The target is a DUF2795 domain-containing protein, possibly a single domain of it.

Target sequence: MSWCKVSSLSASVAKAFEGFPYPATKRRVLSRTRRIVVEGWKVGHFLKHALAKERYFGLREIMETLRVGLKGGGNGFSTGSPS

Starting nanobody, numbered sequentially along the chain: QVQLQESGGGLVQAGGSLRLSCAASGSISSEKLWTWYRQAPGKQREWVATMNEDGDTDYASSVEGRFTLSRDNAKNTVYLQMNSLKPEDTAVYYCNLIQRGRHYWGQGTQVTVSS

Predicted complex (target, then binder):
Amino acid sequence: MSWCKVSSLSASVAKAFEGFPYPATKRRVLSRTRRIVVEGWKVGHFLKHALAKERYFGLREIMETLRVGLKGGGNGFSTGSPS
Amino acid sequence: QVQLQESGGGLVQAGGSLRLSCAASGSISSEKLWTWYRQAPGKQREWVATMNEDGDTDYASSVEGRFTLSRDNAKNTVYLQMNSLKPEDTAVYYCNLIQRGRHYWGQGTQVTVSS
């Protein structure tokens, strides 16, 4: 049994976004991710709720959104701060 | 604006069961995503299970068939029923709520499965 690793997730997402034209709307980003499944995780379903911006300028912004869930949100509580 | 409180962790023998709870308070949106993650010492945090506002669920391959998400909408609470526990399930389990692109996290609850 293997854990879902950040590197495996990163590789799958990076491959899906090869040649993807930026800047892109959230809708177009989500459309590209529709079929990405990494060890059971349907990445597009996660991103539907996690993508906070309406426009993305590169893969790095998308990858950071994914990493927040896997690396923790900075602290164990939310104070209502926008971040 | 949203606070999450996990509970239900503990020590259990392999083959046993535990039910984790995550109660949310504050301003809860109708469009939201509940996620459980877990993290063992020295390892990367692992996605475990996700439930959306419609009750649709997805599970990591390592837990499918053994873990079940459910919810009580009136209490803004989700539950993770963990059956047939294995030592490999030992971790701190974190509840996460996403709404409007913002993440809210609980403090984590320790689950320890002894052989």

All structures here are modeled, so every effect on binding is a prediction rather than a measurement.

With L33→D, D58→Q, G101→F and R102→M in the binder, predicted binding appears diminished. In the parent sequence, L33 (CDR1) rests against target F46 and H49, D58 (CDR2) forms a salt bridge with target K42, and G101 (CDR3) hydrogen bonds to H49, backbone to backbone. R102 has no steady partner. The mutant yields no reliable pose. A charge beside aromatic rings or the lost salt bridge could be responsible, but the edits cannot be separated.

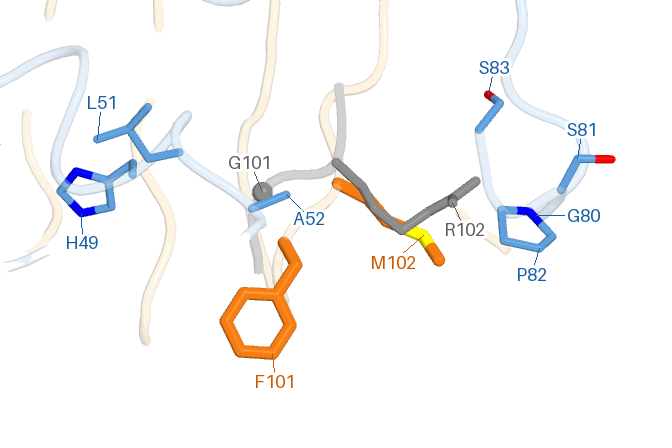
G101→F and R102→M overlaid on the parent pose near target H49, A52 and P82, with old side chains gray, new ones orange and target residues blue. Here and below, any dashes link polar atoms that lie close in one sampled model; the description keeps to bonds found in a majority of the models.

If the binder takes on L33→I and I98→T, its engagement with the target will likely be impaired. L33 and CDR3 residue I98 both lie against F46 and H49 on a target helix, and I98 also reaches A50. The model cannot place this mutant confidently. Branching near the backbone at 33 and a smaller, polar side chain at 98 may fit this patch less well.

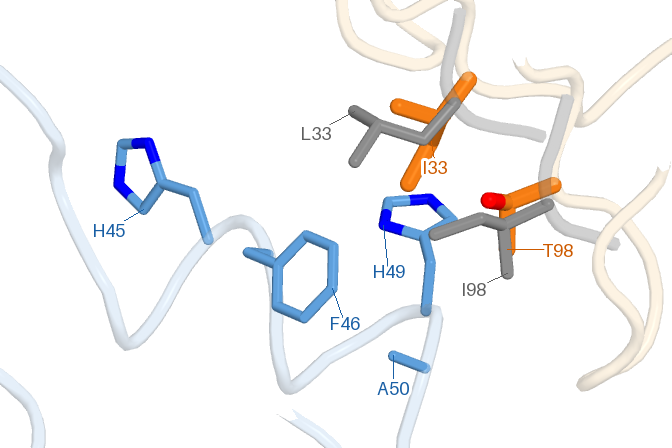
L33→I and I98→T overlaid on the parent pose beside target F46, H49 and A50.

The set L33→F, Y59→R, I98→S and R102→L seems to lower predicted affinity. Y59 only grazes target G40 and R102 has no steady contact, so suspicion falls on the pair covering F46 and H49, where one side chain grows and the other turns small and polar. No dependable pose emerges to test that reading.

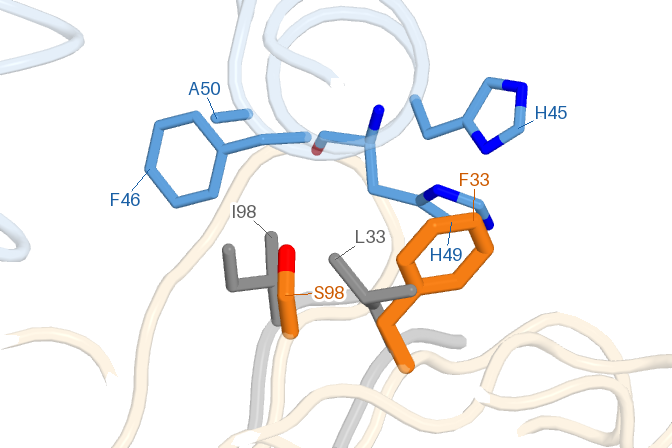
I98→S and L33→F overlaid on the parent pose beside target F46, H49 and A50.

Y59→L has a predicted consequence for complex formation: a gain. This CDR2 position stays peripheral, with tyrosine brushing target G40 and leucine brushing E39 and G40. Elsewhere, binder H103 loses its packing against target F46. These contacts do not explain the improvement. Y59→L joins the parent sequence.

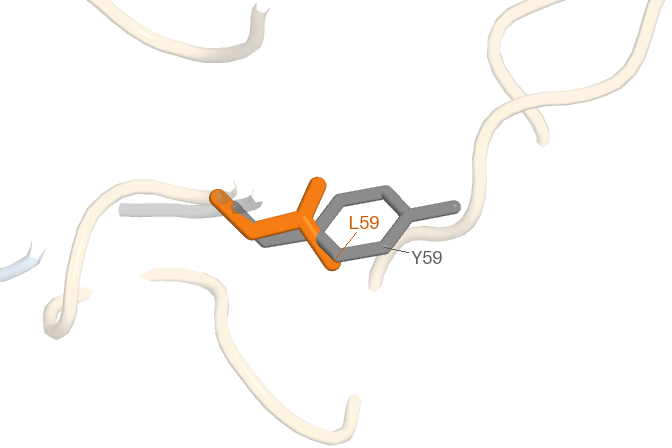
Y59→L, with no target residue close enough to be drawn.

In the presence of K32→I, E53→A, D58→W and R102→E, predicted binding appears sharply diminished. In the parent, the K32 backbone and E53 hydrogen bond to target H49, D58 pairs with K42 and hydrogen bonds to H45, and R102 skims G80 and P82. The mutant has no credible pose. Removing both CDR2 carboxylates from a lysine- and histidine-rich surface is a plausible cause, though neither edit is isolated.

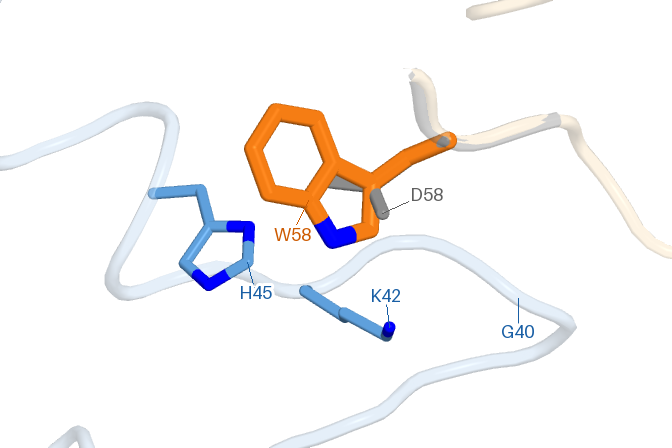
D58→W overlaid on the parent pose near target G40, K42 and H45.

If the binder takes on T57→I and H103→F, its engagement will likely be enhanced. Position 57 has no steady contact before or after. In CDR3, H103 packs only against target V68, whereas F103 spans F46, A50, V68 and G69, a nonpolar surface across helical segments that suits a phenyl ring. The pose shifts, and binder framework residues Y37 and W105 lose their packing on target L70 and G69, respectively. F103 is the likelier contributor, but the edits arrive together, and both are kept.

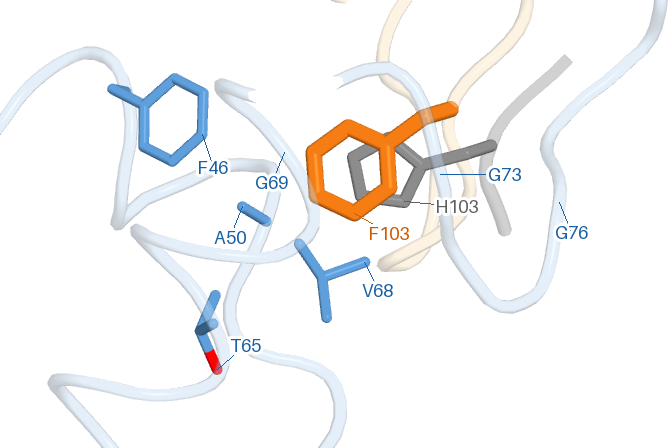
H103→F among target F46, A50, V68 and G69.

R102→S seems to raise predicted affinity. Neither side chain holds a steady target contact at this CDR3 position, so the contacts offer no explanation. Shedding a long, flexible cation near a target with several lysines might help. The parent sequence now carries S102.

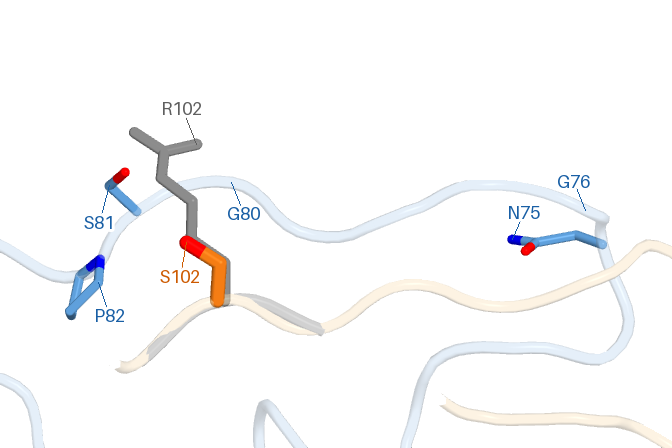
R102→S near target N75, G80, S81 and P82.

For T50→Y with G101→S, the predicted consequence is a large loss. Binder T50, in CDR2, lightly touches target W41, and G101 supplies the backbone hydrogen bond to H49. The mutant finds no convincing pose. Tyrosine may crowd W41, or the CDR3 loop may need a shape that glycine adopts most easily.

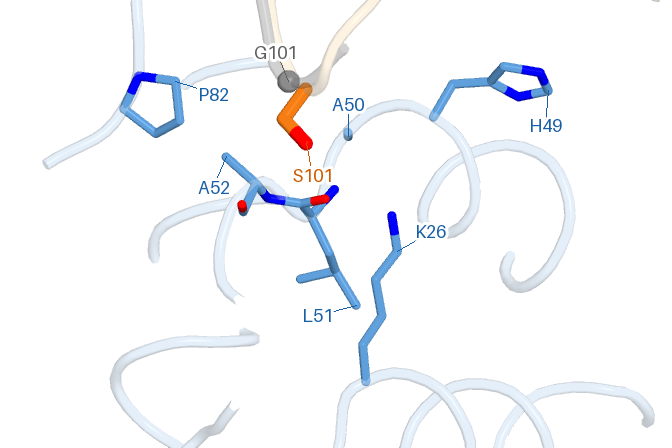
G101→S overlaid on the parent pose near target H49, A50, L51 and A52.

With K32→T, E53→N, I98→W and G101→W, predicted binding appears greatly weakened. In the parent, K32 grazes target H49, while E53 hydrogen bonds to it and forms a salt bridge with K48. Asparagine cannot supply that charge, and the tryptophans add considerable bulk where I98 and G101 meet the same helix. No reliable pose is available to distinguish these possible causes.

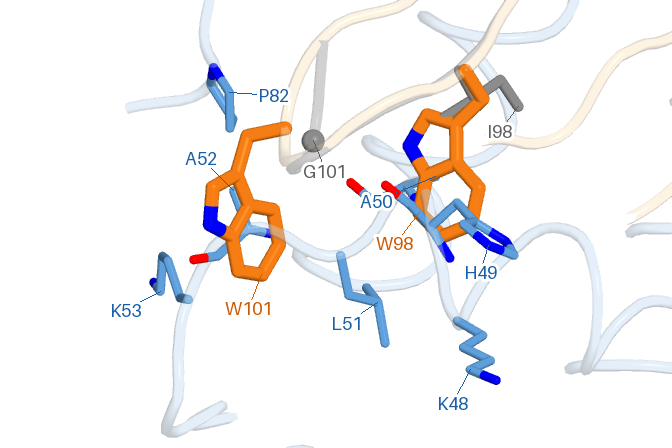
G101→W and I98→W overlaid on the parent pose along target K48, H49, A50 and A52.

If the binder takes on E31→M, L33→F, E53→Y and Y104→N, its engagement will likely be severely impaired. E31, L33 and E53 all meet target H49 in the parent, E31 only faintly, while Y104 has no steady contact. The model cannot settle on a placement. New aromatic rings may overcrowd H49, and tyrosine cannot replace the salt bridge to K48.

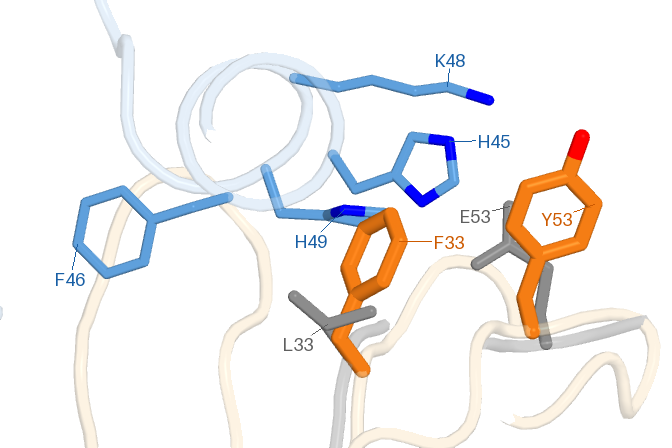
L33→F and E53→Y overlaid on the parent pose beside target H45, F46, K48 and H49.

K32→L seems to diminish predicted affinity. Lysine at this CDR1 position only brushes target H49, whereas the leucine mutant makes a backbone hydrogen bond to it. The contacts do not account for the decline, and an added bond evidently need not improve the whole complex. The parent keeps K32.

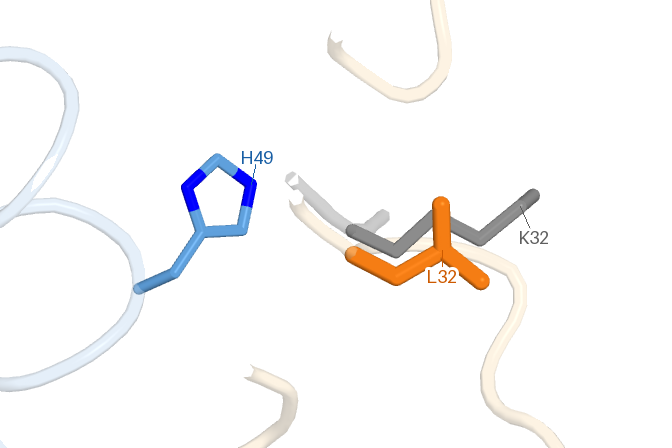
K32→L next to target H49.

The combination of L33→R, T50→V, I98→L and F103→I brings a large predicted loss. In the parent, L33 lies against target H49, T50 skims W41, I98 covers F46, H49 and A50, and F103 reaches F46, A50, V68, G69 and T79. No trustworthy pose results. Arginine introduces charge at a packing position, and the CDR3 edits, although still hydrophobic, may have the wrong shapes for this surface.

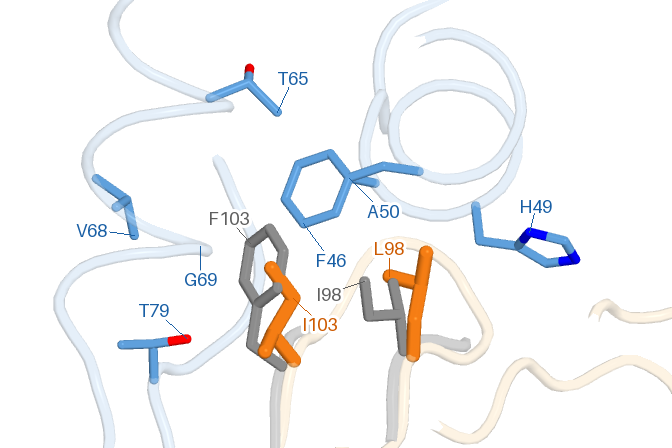
F103→I and I98→L overlaid on the parent pose near target F46, H49, A50 and V68.

In the presence of E31→I, D58→S, S102→R and F103→H, predicted binding appears much diminished. Position 31 still grazes target H49, and 102 still lacks a steady partner. S58 gives up the K42 salt bridge and only brushes G40 and K42. H103 retains F46 and V68 but loses A50, G69 and T79. As the pose shifts, binder Y37 gains a hydrogen bond to the target G69 backbone and binder R45 loses one to G72. Undoing the earlier changes at 102 and 103 probably contributes to the drop.

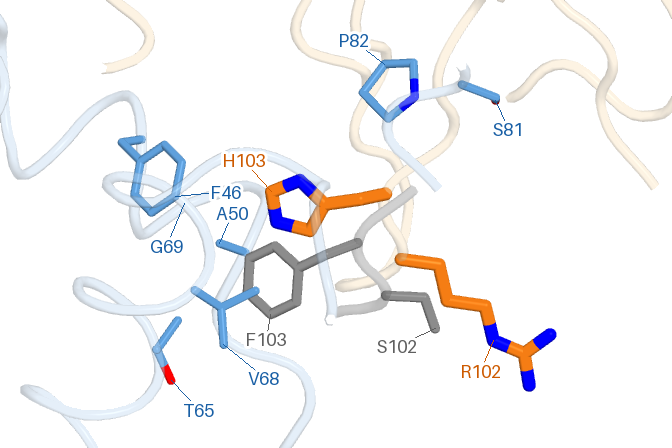
F103→H and S102→R near target F46, A50, V68 and P82.

If the binder takes on E53→D, its engagement will likely be preserved. Aspartate is a methylene shorter, yet keeps the salt bridge to target K48 and the hydrogen bond to H49. Either carboxylate apparently reaches. With no clear advantage to the edit, the parent sequence stays as it is.

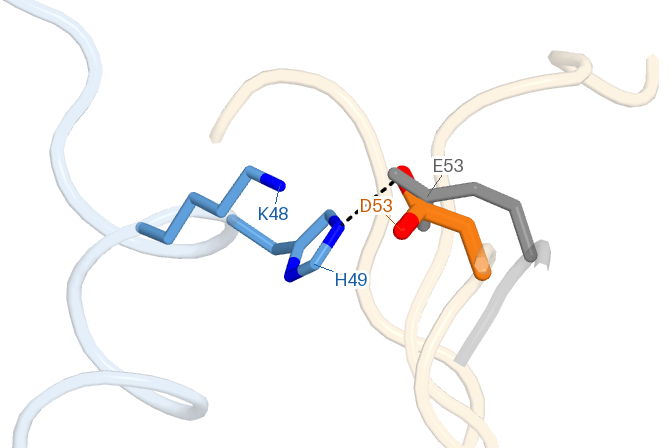
E53→D beside target K48 and H49.

E53→G seems to reduce predicted affinity. Glycine has no steady target contact, so the K48 salt bridge and H49 hydrogen bond both disappear. Read alongside the aspartate result, this suggests that the acidic group matters more than its exact reach. E53 is retained.

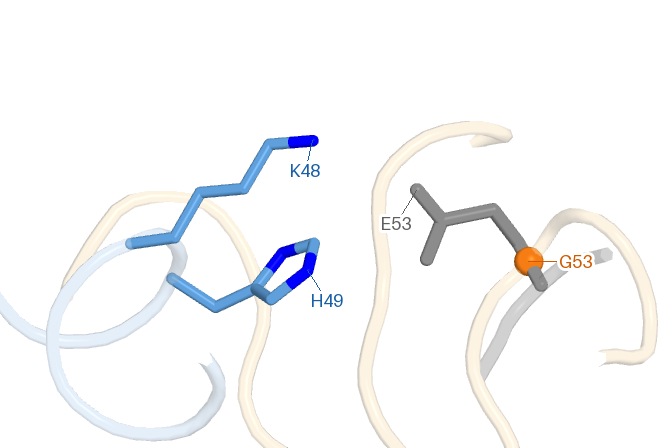
E53→G beside target K48 and H49.

For E31→K, K32→L, E53→D and D58→S together, the predicted consequence is a gain. Positions 31 and 32 still only graze target H49. D53 keeps the K48 salt bridge and packs against H49 in place of hydrogen bonding to it, while S58 trades the K42 salt bridge for light contact with G40 and K42. Binder L33 and N52 now pack against target H45, and N52 hydrogen bonds to H49. This closer fit may explain the gain, but no single edit earns the credit: alone, K32→L was unfavorable and E53→D neutral. All four are carried forward.

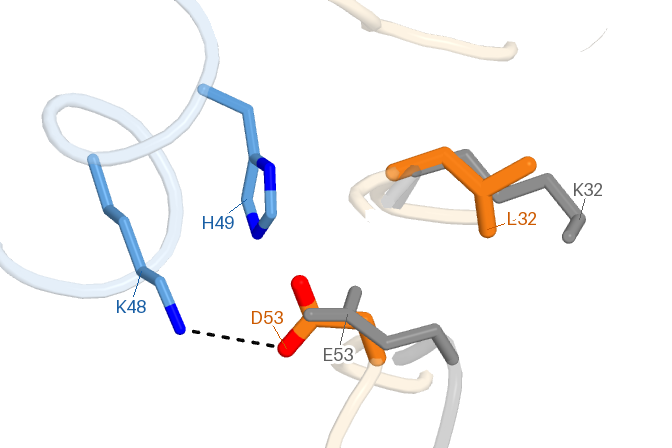
E53→D and K32→L beside target K48 and H49.

This mutant is the best design overall, carrying E31→K, K32→L, E53→D, T57→I, D58→S, Y59→L, R102→S and H103→F. Its predicted binding is far better than that of the starting nanobody, with moderate confidence in the modeled interface.

Final sequence: QVQLQESGGGLVQAGGSLRLSCAASGSISSKLLWTWYRQAPGKQREWVATMNDDGDISLASSVEGRFTLSRDNAKNTVYLQMNSLKPEDTAVYYCNLIQRGSFYWGQGTQVTVSS

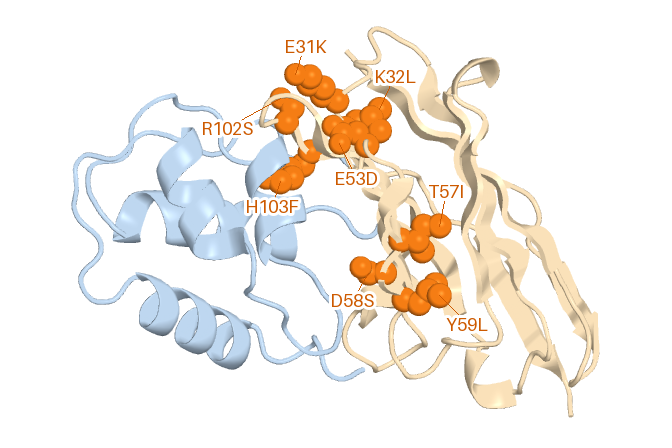
The whole final complex, with the target pale blue, the binder pale orange and side chains that differ from the start as orange spheres.

The predictions favor a binder that surrounds the target's H45–A50 helical segment and extends to V68 and G69. Nonpolar side chains carry this center: L33 against H45 and H49, I98 against F46, H49 and A50, and F103 across F46, A50, V68 and G69. Binder G101 and N52 add hydrogen bonds to H49. The target's lysines are met by acids, with glutamate or aspartate at 53 for K48, and D56 pairing with K42 in the final model, so D58 appears replaceable in that setting. Away from steady contacts, leucine is favored over tyrosine at 59 and serine over arginine at 102.

The binder's framework completes the modeled interface, although it was never varied. W47 lies against target W3, G40 and W41, Y37 against W3, E46 against M1, and W105 against G72 and G73. R45 hydrogen bonds to the target backbone at L70 and G72, and Y94 packs against G74 and hydrogen bonds to N75.

The predictions argue against removing the acid at 53, returning 103 to histidine, or disturbing L33, I98 and G101. Every mutant altering any of those last three loses a confident pose, but always with other edits present, so the warning applies to them as a group.